The target is a transcriptional regulator from Paraglaciecola, with this sequence: MHLRTRKVIRKPEIKALTGLSNTSYFEQINKGLTVPFFSIGARAVAVYEDEITTVTTARAAGKSDDELREIVKALIKLREQSANDLFKHLAA

The starting binder is a nanobody, numbered sequentially along its chain: QVQLAESGGGLVQAGGSLRLSCAASGRTSDLLAQGWFRQAPGKERDFVAGITVEGGITYYADSVKGRFTITRDNYKNTLYLQMDSLKPEDTAVYYCKGLVRNRITGRLYTVWGQGTLVTVSS

Predicted complex (target, then binder):
């Protein structure tokens, strides 16, 4: 099984990649138009860089809000699938 | 290399609580996921709970859902298992396990701790 190292990025890097303020990014999360944060420590949150790239690429291609919501749902599902792959290896 | 050391086991009455710890040392940046397993006398070693290091995504065996909580402090490289509403059936040696990526070969391998005994009395 191939496991890829995925780069996590924090709020300053998200702002650099998206051009959105923290408030605007949170508003996009609430609308389902980007990925939510996940915890990487007691007071630290992140997203995967490839997720942000996927969303920004889709916006640049002129995807509708409904299309973006479907992309975001798929990205969240991929987080769960990647974890399941790790758990299969852990249990083996 | 990664080394794991469990602590926090002991004797507790049914309905009680314990928190297990698993301290990771060595090349801990290579850890991808960790889990708790347990082995009751005469039984096979069974999965209890797992967590991904990145993302903190958790998974629980059905027998412990709602009673046990797995967490990880990524700064301290310490895995925890909060065990509440303990039952005599939870009596076992609890083992910490780590999934590690070899930096040179890219291969995955696992490491075990030595275990910590939890005894739940009726």
């Amino acid at each position: 099984m191939h496991l890829r190292t995925r780069k996590v990025i924090r709020k300053p890097e998200i702002k650099a990649l998206t051009g959105l303020s923290n408030t605007s990014y949170f508003e996009q999360i609430n609308k389902g138009l980007t990925v939510p944060f996940f915890s990487i420590g007691a007071r630290a949150v992140a997203v995967y860089e490839d997720e942000i790239t996927t969303v920004t690429t889709a916006r640049a291609a002129g995807k509708s809000d409904d299309e973006l919501r479907e992309i975001v749902k798929a990205l969240i599902k991929l987080r769960e699938q990647s974890a399941n792959d790790l758990f299969k290896h852990l249990a083996a | 290399q990664v080394q794991l050391a469990e602590s926090g086991g002991g004797l507790v009455q049914a309905g009680g609580s314990l928190r297990l710890s698993c301290a990771a040392s060595g090349r801990t940046s290579d850890l991808l996921a960790q889990g708790w397993f347990r082995q009751a006398p005469g039984k096979e070693r069974d999965f209890v709970a797992g967590i991904t290091v990145e993302g903190g995504i958790t998974y629980y065996a059905d027998s412990v859902k709602g009673r046990f909580t797995i967490t990880r402090d990524n700064y301290k490289n310490t895995l925890y298992l909060q065990m509440d509403s303990l039952k005599p059936e939870d009596t076992a040696v609890y083992y910490c396990k780590g999934l590690v990526r070899n930096r040179i070969t890219g291969r995955l391998y696992t490491v075990w701790g030595q275990g910590t005994l939890v005894t739940v009395s009726s």

All structures and outcomes here are computed predictions, untested by experiment.

The first design puts arginine in place of Gln34 and leucine in place of Gly35, both in the binder's CDR1. It is expected to be a weaker binder than the start. Both original residues only graze the target's Leu90, and the variant cannot be placed reliably on the target. Crowding is plausible, but this pairing cannot assign it to either change.

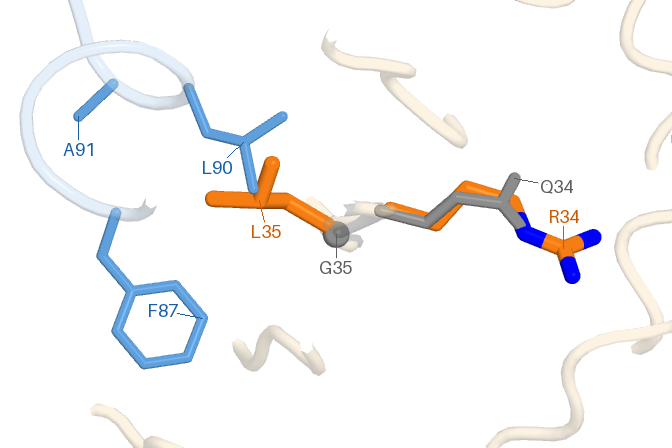
Binder changes to Arg34 and Leu35, overlaid on the earlier pose near target Phe87, Leu90 and Ala91, with old side chains gray, new ones orange and target residues blue. Dashes in these pictures mark polar contacts in a single prediction; some don't hold up in repeat predictions, and the text doesn't count them.

With leucine in place of the binder's Gly35 alone, predicted affinity also falls relative to the start. The light touch on target Leu90 gives way to an uncertain binding arrangement. Glycine has no side chain, so it may occupy a spot too tight for a branched leucine.

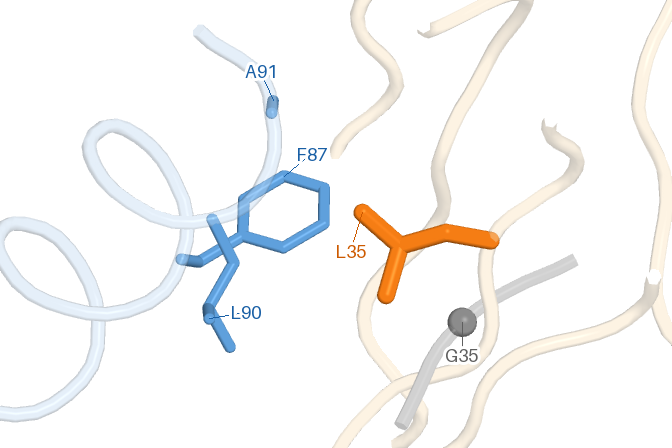
The change to binder Leu35, with target Phe87, Leu90 and Ala91.

Proline in place of Glu54 in CDR2, together with phenylalanine in place of Lys97 in CDR3, comes out behind the start in the prediction. Glu54 only brushes target Arg6, Val8 and Tyr48, whereas Lys97 lies against target Leu90 and hydrogen bonds to the backbone of Leu90 and Ala92. No dependable complex emerges. Phenylalanine cannot make those bonds and proline restricts the loop's backbone, so either could be responsible.

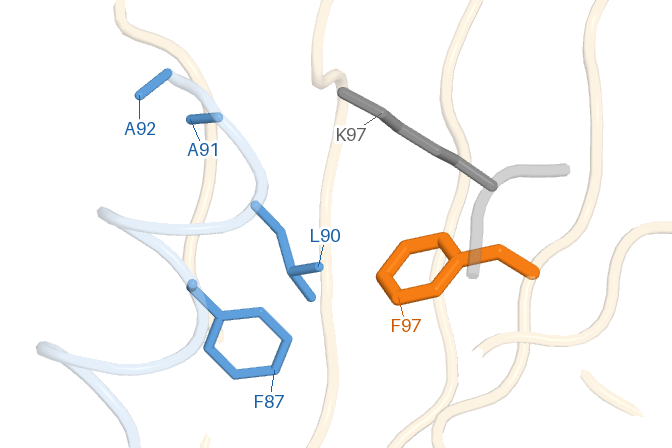
The change to binder Phe97, with target Phe87, Leu90, Ala91 and Ala92.

The next design has methionine in place of Ala33 in CDR1 and phenylalanine in place of Gly50 in CDR2, and the modelled interface deteriorates. Ala33 originally skims target Leu86 and Leu90, and Gly50 skims target Phe87. Larger hydrophobic groups might seem suited to this nonpolar helix face, but the binder finds no convincing position, perhaps because there is no room for them.

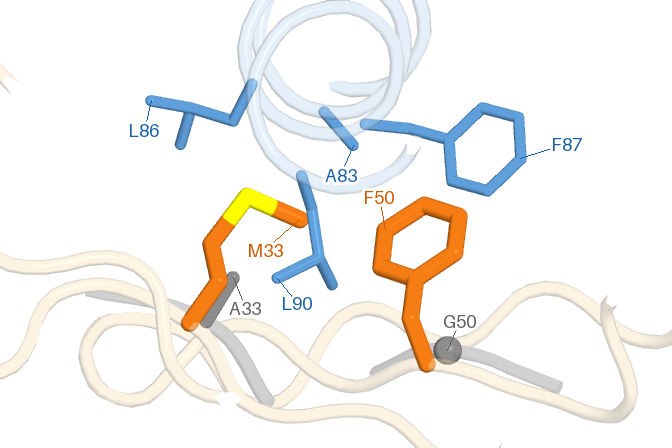
Changes to binder Met33 and Phe50, with target Ala83, Leu86, Phe87 and Leu90.

Combining leucine in place of Gly35 with aspartate in place of Tyr59, in CDR2, lowers predicted affinity from that of the start. The tyrosine rests against target Phe87, a neighbour poorly suited to a small charged group. However, the new contacts are unresolved, and Leu35 is unfavorable alone, so the aspartate's own effect is unknown.

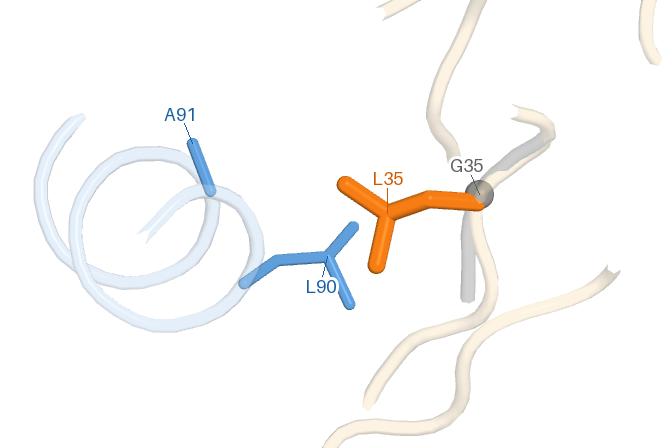
The change to binder Leu35, overlaid on the earlier pose beside target Leu90 and Ala91.

Phenylalanine in place of Leu108, in CDR3, leaves predicted affinity about the same. The leucine contacts target Leu3 and His89, while the ring contacts only His89. Its broader face may make up for the lost contact. The starting nanobody remains the best design so far.

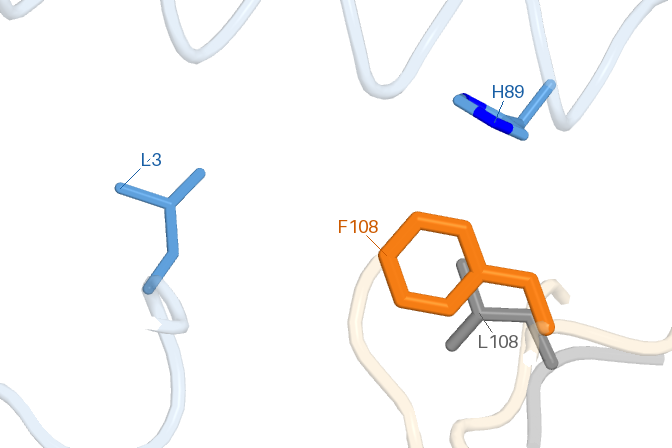
The change to binder Phe108, with target Leu3 and His89.

A design with valine in place of Lys97 and serine in place of Leu108, both in CDR3, is expected to bind more weakly. Its position on the target is uncertain. Valine cannot supply lysine's hydrogen bonds to the target's C-terminal backbone, and serine offers little nonpolar surface to target Leu3 and His89. Either loss could matter.

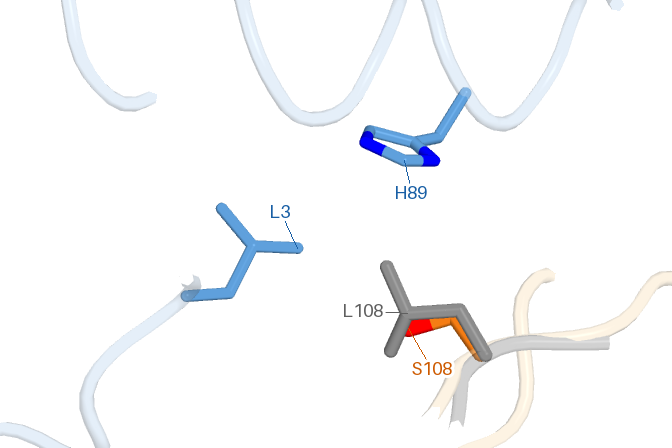
The change to binder Ser108, overlaid on the earlier pose beside target Leu3 and His89.

With aspartate in place of Glu54 and arginine in place of Ile57, both in CDR2, the modelled interface improves. Where glutamate only brushed target Tyr48, the shorter aspartate sits against it and forms a hydrogen bond. Ile57 lay against target Arg79 and Ala83; arginine keeps the Ala83 contact and reaches target Glu80 to form a salt bridge. The better polar pairing appears to outweigh a lost contact between binder Phe37 and target Leu90, though the gain cannot be divided between the changes. Both are carried forward.

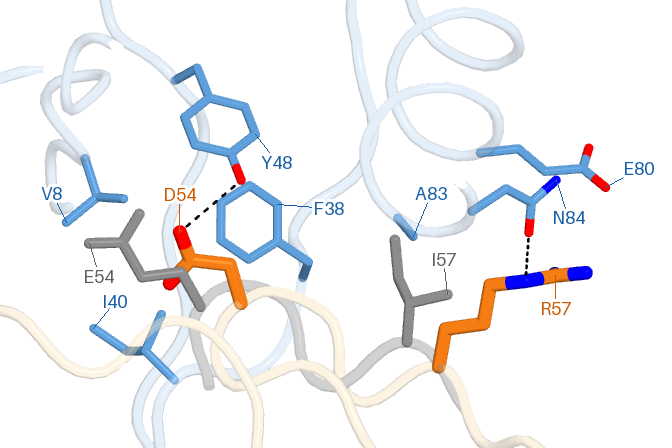
Changes to binder Asp54 and Arg57, with target residues including Tyr48, Glu80 and Ala83.

Tryptophan in place of the binder's Tyr59 comes out level with the best design so far in the prediction. The tyrosine contacts target Phe87 and hydrogen bonds to target Asn84 and the backbone of Ala83. Tryptophan gives up those bonds and lies against Ala83 and Phe87. Elsewhere, binder Leu32 gains a contact with target Arg4, while binder Thr52, Arg57 and Asn74 lose interactions. The gains and losses seem to cancel, and tyrosine stays.

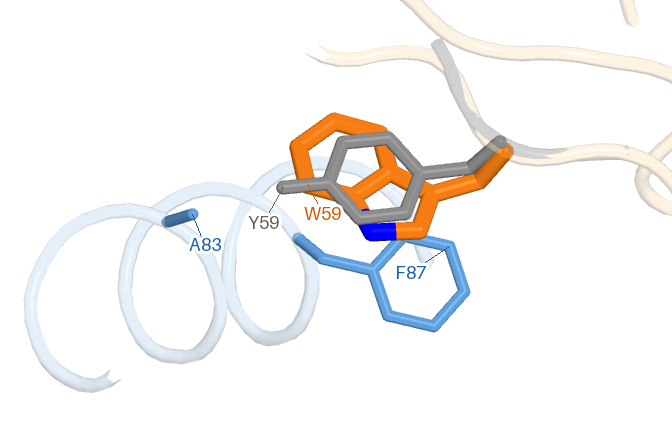
The change to binder Trp59 near target Ala83 and Phe87, with the old binder overlaid on the new pose.

Predicted affinity falls with lysine in place of Gly98 and serine in place of Leu108, both in CDR3. Gly98 lies just within reach of target Leu90, and Leu108 covers target Leu3 and His89. The variant has no trustworthy placement. A long charged side chain may fit badly near Leu90, or the missing leucine may be the cause, since Ser108 is not examined alone.

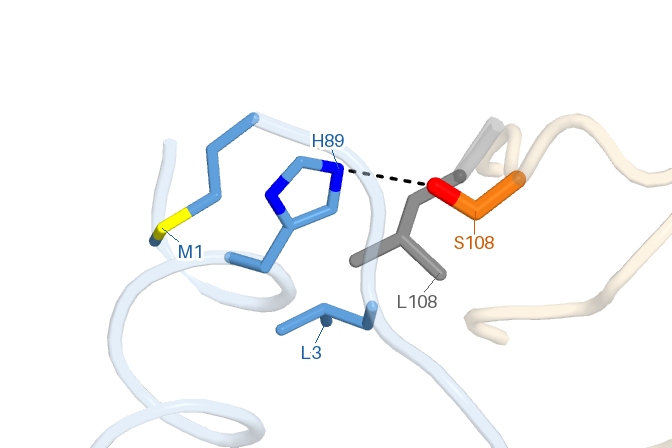
The change to binder Ser108, with target Met1, Leu3 and His89.

Glutamine in place of Gly55, in CDR2, is expected to give a stronger binder. Glycine offers a backbone hydrogen bond to target Ser39. Glutamine reaches the target's Phe38, Tyr48 and Arg79, and hydrogen bonds to Tyr48, Ser82 and the backbone of Arg79. A long side chain ending in an amide seems well matched to this mix of aromatic surface and polar groups. Binder Ala33 also settles against target Leu90, and binder Arg101 trades a hydrogen bond to target Thr5 for packing and a backbone bond with target Leu3. Gln55 joins the best design so far.

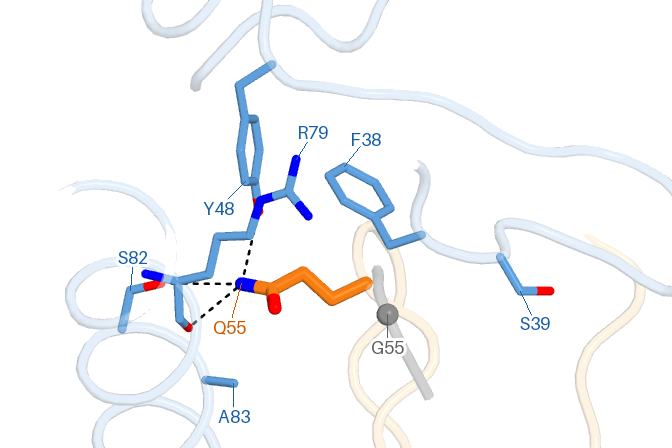
The change to binder Gln55, with target Phe38, Ser39, Tyr48, Arg79, Ser82 and Ala83.

Serine in place of the neighbouring Gly56 comes out far behind in the prediction. The glycine makes only glancing contact with target Ser39, and the variant yields no reliable complex. Glycine permits unusual backbone angles, so the loop's shape may be sensitive in this sequence, but the contacts do not establish a cause.

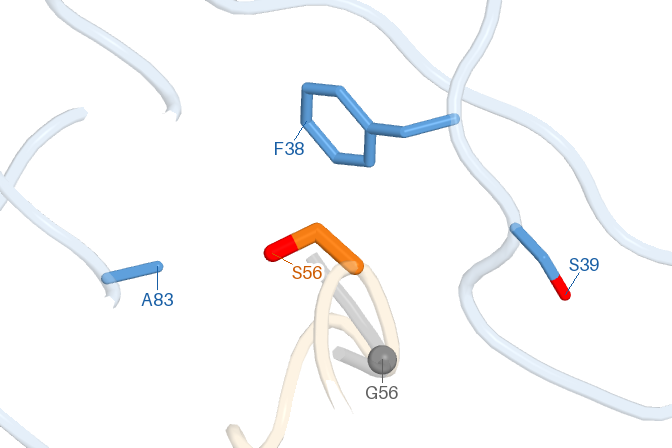
The change to binder Ser56, overlaid on the earlier pose near target Phe38, Ser39 and Ala83.

With leucine in place of Val100, in CDR3, the modelled interface is essentially unchanged. Neither residue keeps a consistent contact with the target, which probably explains why the extra carbon matters so little. The change is not kept.

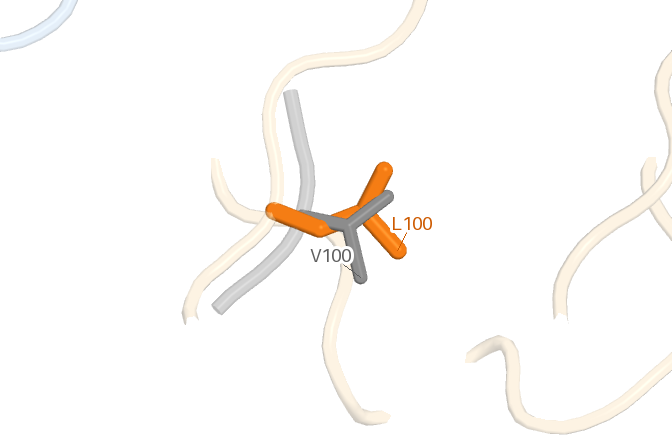
The change to binder Leu100, with no target residue near enough to draw.

Proline in place of Gly35 in CDR1, paired with isoleucine in place of Thr105 in CDR3, is expected to make a much weaker binder. The original residues lightly touch target Leu90 and His2, respectively, and the new arrangement cannot be defined. Proline removes a backbone hydrogen bond donor and may distort the fold. That would fit a preference for glycine at position 35, although Ile105 may also contribute.

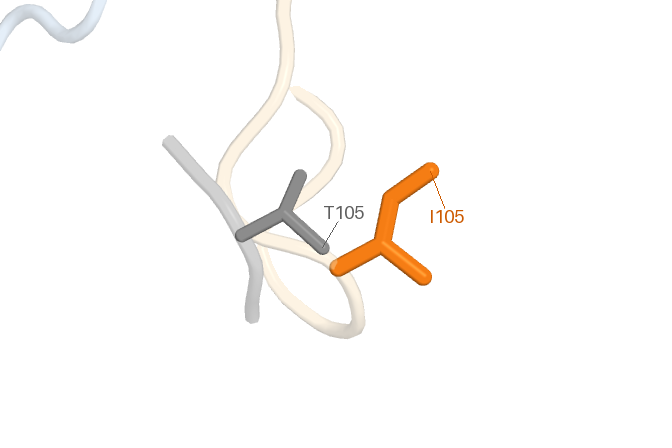
The change to binder Ile105, overlaid on the earlier pose, with no target residue near enough to draw.

When glutamate returns in place of the binder's Asp54, predicted affinity falls sharply. Aspartate sits against target Tyr48, whereas glutamate merely skirts target Phe38, Ser39 and Tyr48. Binder Gln55 also loses its packing with Phe38 and Tyr48 and its bond to the backbone of target Arg79. The charge is the same, so length appears decisive: the extra methylene may unsettle the adjacent glutamine. Asp54 stays.

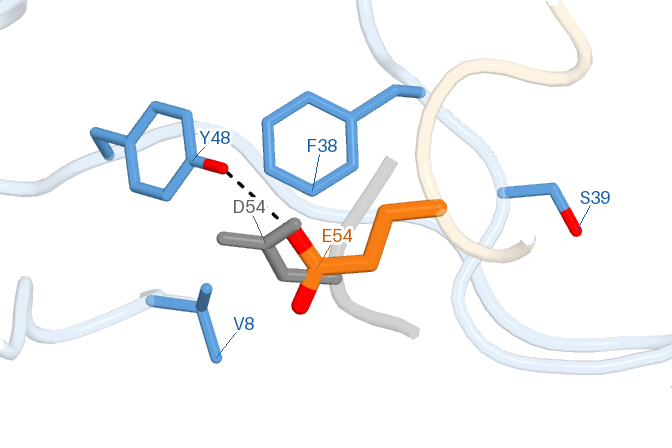
The change to binder Glu54, with target Val8, Phe38, Ser39 and Tyr48.

Isoleucine in place of Leu31 in CDR1, together with serine in place of Gly56 in CDR2, comes out ahead of the best design so far in the prediction. Position 31 has no lasting target contact before or after, and Ser56 only extends glycine's light touch on target Ser39 to Ile40 and Gly41. Binder Ala33 loses its packing against target Leu90, and Gln55 loses its packing against target Tyr48 and its bond to Ser82. These contacts do not explain the gain. Since Ser56 alone does so poorly, its effect seems to depend on residue 31, perhaps through loop shape. Both changes are kept.

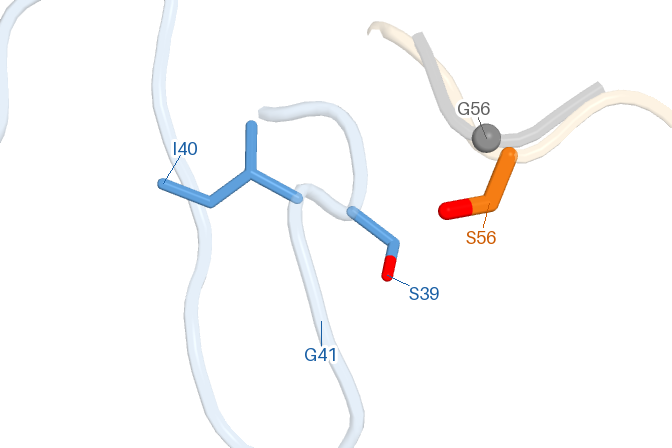
The change to binder Ser56, with target Ser39, Ile40 and Gly41.

The best design overall carries Ile31, Asp54, Gln55, Ser56 and Arg57. It comes out far ahead of the start in the prediction, with moderate confidence in its modelled interface. Its sequence is: QVQLAESGGGLVQAGGSLRLSCAASGRTSDILAQGWFRQAPGKERDFVAGITVDQSRTYYADSVKGRFTITRDNYKNTLYLQMDSLKPEDTAVYYCKGLVRNRITGRLYTVWGQGTLVTVSS

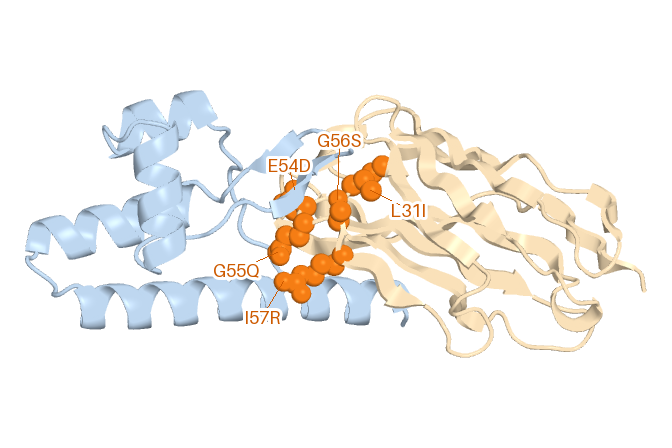
The whole final complex, with the target pale blue, the binder pale orange and side chains that differ from the start as orange spheres.

The predictions favor a binder that covers the target's C-terminal helix, especially Leu86, Phe87, Leu90 and Ala91, with nonpolar side chains such as binder Leu32, Phe37, Phe47 and Leu99. Binder Tyr59 and Lys97 add both packing and hydrogen bonds along this stretch, while Arg101, Gly106 and a large hydrophobic residue at 108 meet the target's N-terminal segment or His89. In CDR2, they favor a short acid at 54 facing target Tyr48 and glutamine at 55 bridging target Phe38, Tyr48 and Arg79. Arginine at 57 fits beside target Glu80, although its separate value is unknown and its salt bridge is absent from the final model.

The predictions argue against lengthening the binder's Asp54, replacing Gly35 with a bulky residue, or introducing Ser56 without Ile31. Less certainly, because the evidence comes from paired changes, they favor keeping binder positions 33, 50 and 98 small, retaining Lys97, and avoiding a small polar residue at 108.